# A nanobody against the pilus assembly protein PilP

The starting nanobody rests its CDR3 loop against strands and neighbouring loops of PilP, a type IV pilus assembly protein from Rhodobacterales. The binder's Leu100, Tyr107 and Leu110 cover a largely nonpolar patch that includes PilP Ala63, Ala73 and Trp81, while its His98, Arg99 and Asp109 supply polar contacts.

Target sequence: MAESQTPKNVADTATIRAEIDLRRLSLLGVMGTEENPSALLRLPSGETAKVEPGTQVGRQVVAAIDDRGLALADHTGRTTWIQMPETRRGS

Starting nanobody: QVQLVESGGGSVQAGGSLRLSCAASGSTSSIKTMAWFRQAPGKGREGVAVIGSTPYYADAVKGRFTISQDNAKNTLYLQMNSLKPEDTAMYYCAASSHRLTFPNQIYPDLFAYWGQGTQVTVSS

The two are predicted to dock like this:
């Protein structure tokens, strides 16, 4: 009775609502199309989550995704950018 | 630097129409996203529309407002039809160097460049 190795990659709002230390989030990659972008995050738990604009992450919401990073917004609209680590080295 | 200048605001009676323009100048090749915001007295700045291959509109203006752009002239437009008193606000043009996609809400903090605003007043 082995489960297939297909990972759970759909972010559930209940799963992501837990308080999250933004310093422990990692942006693993950005994918999708210009009109429908998505991103992979490594959560502090070690789990990988696929997110898109509008997905709740802890107490914040994914406000934007582009080729340089991902922005999270709180309920007041204040945003914090999470960048891919290698973007700074490549410049 | 990018400079944005709005025009086309004014006073109109309910049911009327106005067309806003936003001229962008300076380092305009760095602009990836443009949008219209508005701010009514005593309220926060709210997103109205974002230009794109499929433009985004706030629910309150959907079907009445149309955003468009003339890339050759670096000009963004907002056609406002069937205006209501609750549309009364200062309207702002905004631009970002990030390519942004907005499913349900436009966040002002994502925009680095702002115009001075143009007043729209709709009387009943």

All structures and binding effects here are computed, and would need confirming by experiment. Numbering runs sequentially along each chain, without an antibody scheme. Mutations are always in the binder, and each step is compared with the parent sequence, the best design up to that point.

## The CDR3 loop and its CDR2 neighbour

The first step combines p.Thr101Val and p.Pro103Gly. Thr101 touches PilP Pro37 and hydrogen-bonds to the backbone of PilP Glu34, while Pro103 lies against PilP Pro53. The variant is predicted to bind better and becomes the parent sequence. Val101 keeps the Pro37 contact without the hydrogen bond, and Gly103 only grazes the target. Valine may suit the nonpolar proline ring, or glycine may let the loop settle.

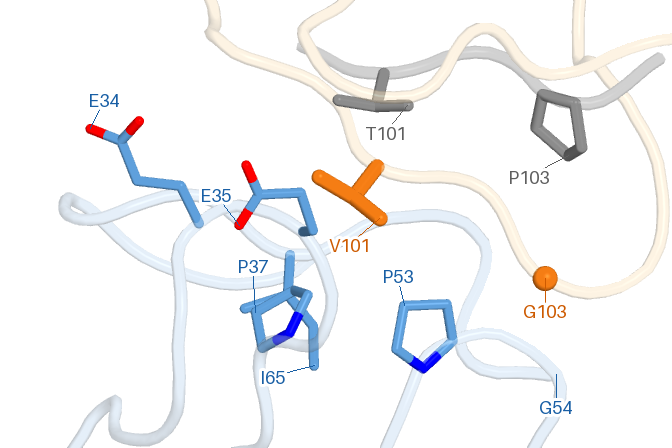
Mutations p.Thr101Val and p.Pro103Gly near PilP Glu34, Pro37 and Pro53, with old side chains gray, new ones orange and target residues blue. Here and below, any dashes link polar atoms that lie close in one sampled model; only those that persist from model to model count as bonds in the text.

Next come p.Ser53Ala and p.Gln105Lys. Ser53, in CDR2, hydrogen-bonds to PilP Glu35, whereas Gln105 has no lasting partner. Computed binding is essentially unchanged, and the parent sequence stays. Ala53 still touches Glu35 and Lys105 finds no steady contact, suggesting that the serine hydroxyl is dispensable.

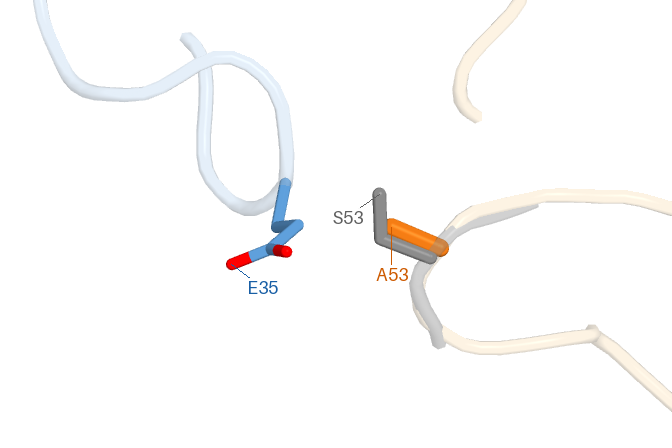
Mutation p.Ser53Ala beside PilP Glu35.

In p.Ser53Lys with p.Tyr107Val, the same serine changes alongside a tyrosine that covers PilP Ala63, Ala73, Gly77 and Thr79. The modelled interface deteriorates sharply, and the pair is dropped. No reliable pose emerges. Valine may be too short to cover these small residues, though the lysine could also be responsible.

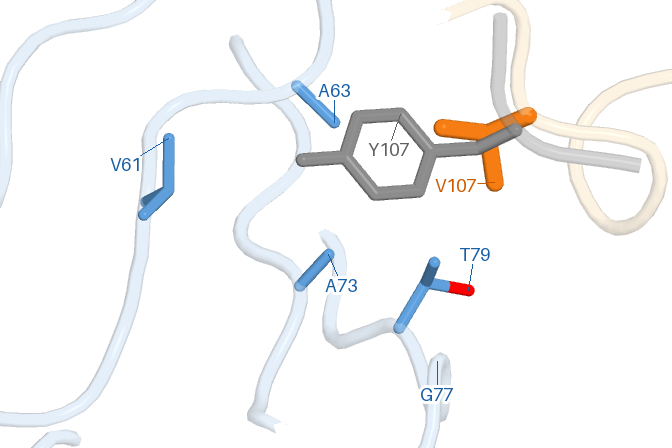
Mutation p.Tyr107Val by PilP Ala63, Ala73, Gly77 and Thr79.

Mutations p.Pro55Thr and p.Tyr56Asn replace two CDR2 residues with no persistent target contact. The result is a far better predicted binder, adopted as the parent sequence. Neither new residue engages PilP steadily, but the binder's Ser53 now rests on PilP Glu34, its Thr54 on PilP Glu35, and its Val101 forms a backbone-to-backbone hydrogen bond with PilP Ile65. Meanwhile, His98 lets go of PilP Asp66 and Trp81, and the Ser97 backbone releases PilP Arg68. The benefit seems indirect, perhaps a reshaping of CDR2 that reseats both loops.

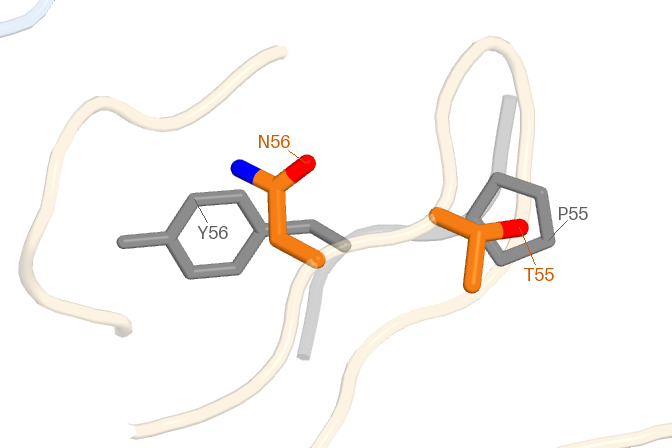
Mutations p.Pro55Thr and p.Tyr56Asn, with no target residue near enough to draw.

## Along the PilP strands

The following step pairs p.Val101Arg with p.Asp109Leu. Besides its backbone bond, Val101 touches PilP Pro37 and Pro53; Asp109 hydrogen-bonds to both side chain and backbone of PilP Thr79. Computed binding goes down, so neither is kept. Arg101 gains a salt bridge to PilP Glu34 and hydrogen bonds to the backbone of PilP Ile65 and Asp66. Leu109, however, cannot bond to Thr79 through its side chain, and the binder's His98 leaves PilP Arg68 for Asp66 and Trp81. The new polar contacts apparently fail to repay the losses.

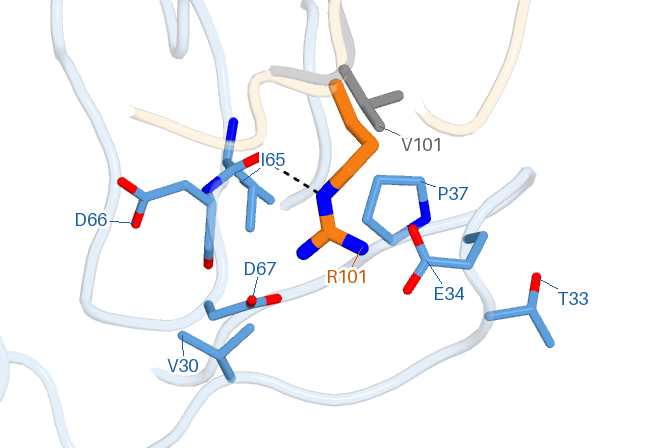
Mutation p.Val101Arg among PilP Glu34, Pro37, Ile65 and Asp66.

With p.Asp109Asn and p.Leu110Ala, the aspartate on PilP Thr79 changes together with a leucine nestled against PilP Ala71, Thr79 and Trp81. The pair is predicted to destabilize the complex greatly and is discarded. The binder cannot be placed with confidence. Lost charge and lost nonpolar bulk are both plausible causes.

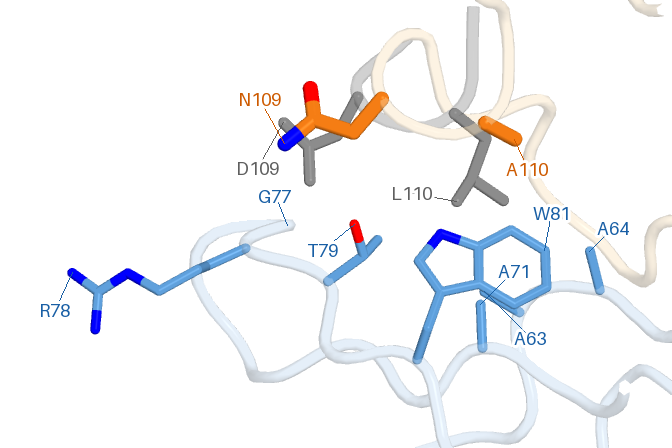
Mutations p.Asp109Asn and p.Leu110Ala near PilP Ala71, Thr79 and Trp81.

Mutations p.Phe102Tyr and p.Gly103Trp alter a phenylalanine resting on PilP Ala64 and a glycine skimming PilP Pro53, Gly54 and Ala63. This variant is predicted to bind much worse and is set aside. Trp103 meets Pro53 and Gly54, but Tyr102 leaves Ala64. The binder also loses its Val101 backbone bond and the contact of Leu110 with PilP Ala71, as though added bulk displaces the loop.

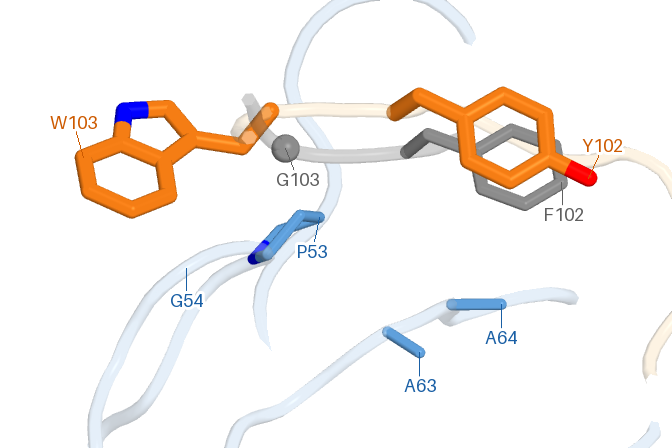
Mutations p.Phe102Tyr and p.Gly103Trp near PilP Pro53, Gly54, Ala63 and Ala64.

The next step makes p.His98Asn and p.Tyr107Ser. His98 leans on and hydrogen-bonds to PilP Arg68, while Tyr107 spans PilP Ala63, Ala73 and Gly77. The outcome is a poorer predicted binder, and the parent sequence stands. Both smaller residues merely brush the target. A new backbone bond from the binder's Gly103 to PilP Ala63 seems insufficient to replace the two rings.

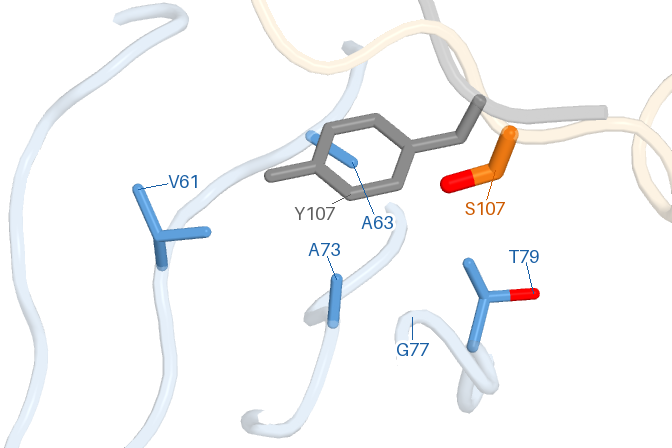
Mutation p.Tyr107Ser by PilP Ala63, Ala73, Gly77 and Thr79.

Mutations p.His98Phe and p.Asp109Ser change the hydrogen-bonding partners of PilP Arg68 and Thr79. Computed binding falls steeply, and both are rejected. Phe98 contacts PilP Asp66 and Arg68 without a hydrogen bond, and Ser109 bonds to the Thr79 side chain but not its backbone. Either lost bond could matter.

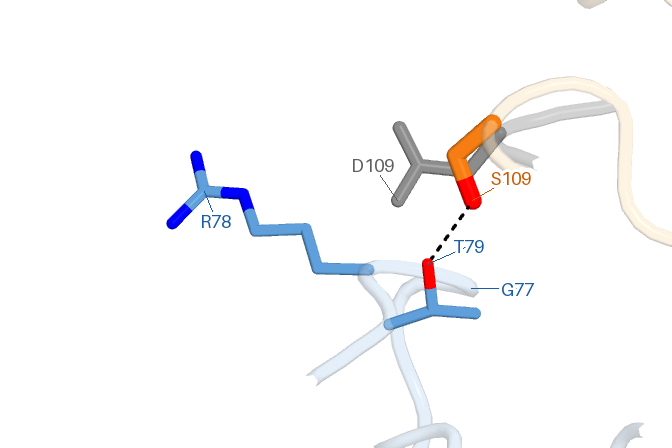
Mutation p.Asp109Ser beside PilP Gly77, Arg78 and Thr79.

## Around PilP Glu34 and Glu35

In p.Arg99Asn with p.Tyr107Phe, the original residues are an arginine salt-bridged to PilP Glu34 and the tyrosine over PilP Ala63, Ala73 and Gly77. The modelled interface holds about level, leaving the parent sequence in place. Asn99 hydrogen-bonds to Glu34, and Phe107 covers the same patch. Neither the charge at 99 nor the hydroxyl at 107 appears essential.

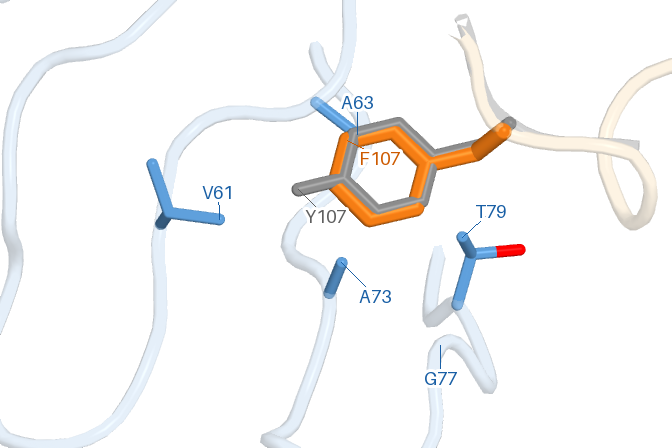
Mutation p.Tyr107Phe over PilP Ala63, Ala73 and Gly77.

Mutations p.Ser53Ile and p.Arg99Gln replace the serine, now hydrogen-bonded to PilP Glu34, and the arginine that shares this partner. Predicted binding hardly moves, and the parent sequence is retained. Ile53 lies against PilP Glu34 and Glu35, while Gln99 only skims PilP Ile65 and Asp66. Polar bonds here may be worth little because water competes for them.

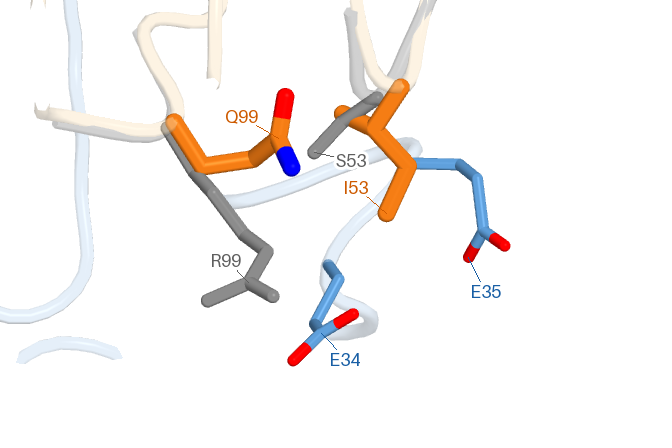
Mutations p.Ser53Ile and p.Arg99Gln near PilP Glu34 and Glu35.

Then come p.Thr54Arg and p.Gly103Asp, at a threonine touching PilP Glu35 and the glycine close to PilP Pro53 and Gly54. They are predicted to destabilize the complex and are not carried forward. Arg54 hydrogen-bonds to PilP Asn36 and the Glu35 backbone, and Asp103 presses on Pro53 and Gly54. A carboxylate may be poorly accommodated there, or the loop may need glycine's flexibility, although the arginine cannot be excluded.

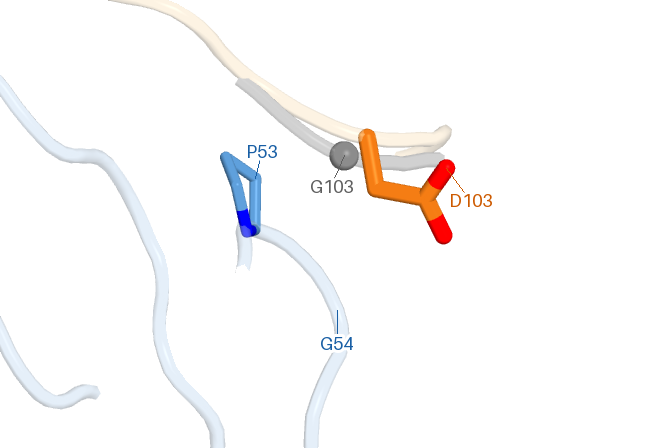
Mutation p.Gly103Asp against PilP Pro53 and Gly54.

The pair p.Ser53Lys and p.His98Tyr replaces residues hydrogen-bonded to PilP Glu34 and Arg68, respectively. The variant is a much poorer predicted binder and is dropped. Lys53 takes over the Glu34 salt bridge from the binder's Arg99, and Tyr98 touches Arg68 without a hydrogen bond. Every histidine replacement loses that bond, suggesting that it matters, but lysine at 53 also accompanies a large decline both times it appears.

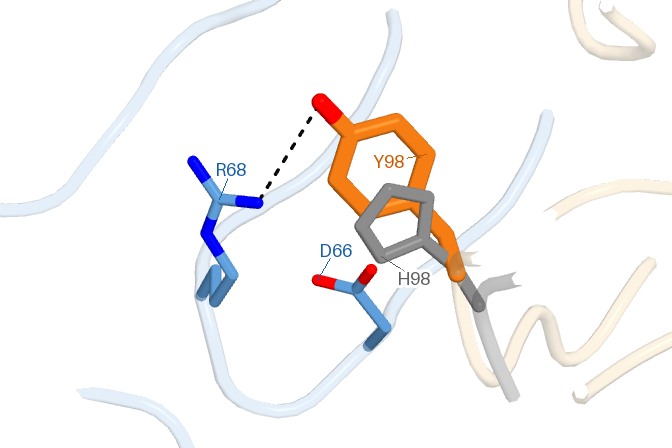
Mutation p.His98Tyr beside PilP Asp66 and Arg68.

## Around PilP Trp81

Mutations p.Leu100Phe and p.Leu110Gln change two leucines that share PilP Trp81; Leu100 also touches PilP Ala64, and Leu110 PilP Ala71 and Thr79. Computed binding drops heavily, and the parent sequence stays. No dependable pose is found. Phenylalanine may crowd the site, and polar glutamine is probably a poor match for it.

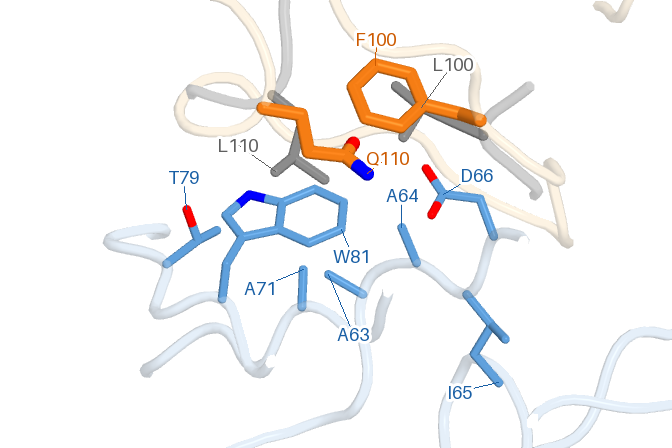
Mutations p.Leu100Phe and p.Leu110Gln near PilP Ala64, Ala71, Thr79 and Trp81.

With p.Arg99Lys and p.Leu110Trp, the partner of PilP Glu34 changes along with the leucine beside PilP Trp81. The modelled interface deteriorates severely, so the pair is discarded. Again the binder's placement is uncertain. Since position 99 tolerates other changes, the bulky tryptophan is the likelier cause.

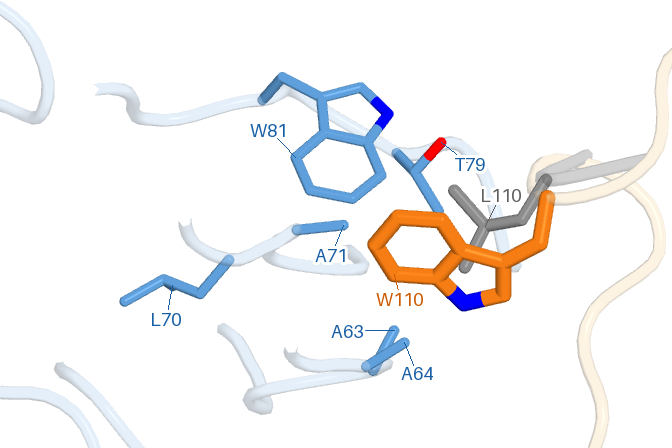
Mutation p.Leu110Trp, laid onto the parent sequence's pose, near PilP Ala71, Thr79 and Trp81.

Mutations p.Leu100Ile and p.Asp109Pro replace the leucine against PilP Ala64 and Trp81 and the aspartate bonded to PilP Thr79. The variant is predicted to bind far worse and is not kept. Ile100 loses Trp81, Pro109 makes no hydrogen bonds to Thr79, and the binder's Leu110 leaves PilP Ala71. Altered branching and a constrained backbone may each disturb the fit.

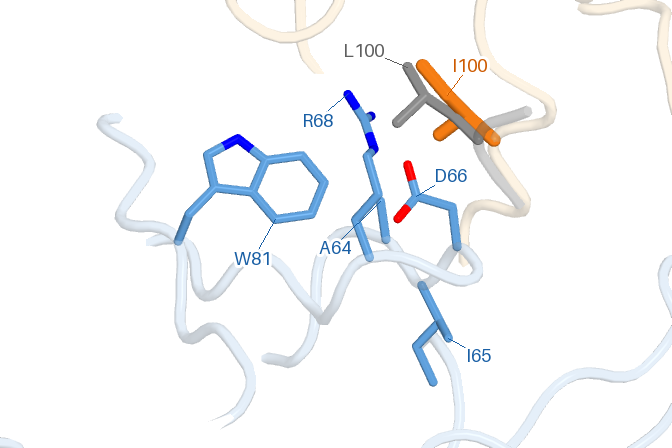
Mutation p.Leu100Ile near PilP Ala64, Ile65 and Trp81.

## What PilP asks of a binder

The best design carries p.Pro55Thr, p.Tyr56Asn, p.Thr101Val and p.Pro103Gly. It is predicted to bind far better than the start, with moderate confidence in the modelled interface.

Final nanobody: QVQLVESGGGSVQAGGSLRLSCAASGSTSSIKTMAWFRQAPGKGREGVAVIGSTTNYADAVKGRFTISQDNAKNTLYLQMNSLKPEDTAMYYCAASSHRLVFGNQIYPDLFAYWGQGTQVTVSS

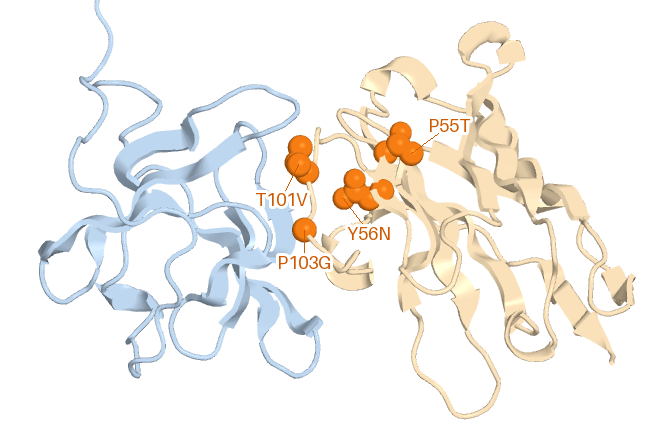
The final complex, with PilP pale blue, the binder pale orange and side chains that differ from the start as orange spheres.

Because mutations come in pairs, individual preferences remain inferences. The predictions favor binder leucines at 100 and 110 against PilP Trp81, Phe102 on PilP Ala64, and tyrosine or phenylalanine at 107 over PilP Ala63, Ala73 and Gly77. Among polar contacts, they favor Asp109 bonded to PilP Thr79 and His98 to PilP Arg68. They also favor Val101 with Gly103, and Thr55 with Asn56, a combination in which the binder's backbone bonds to PilP Ile65.

Binder positions 53 and 99 appear more permissive, though lysine at either occurs only in much poorer predicted binders. The predictions argue against shrinking the ring at 107, adding bulk or charge at 103, reshaping the leucines, or trading the Thr79 and Arg68 hydrogen bonds for salt bridges to PilP Glu34.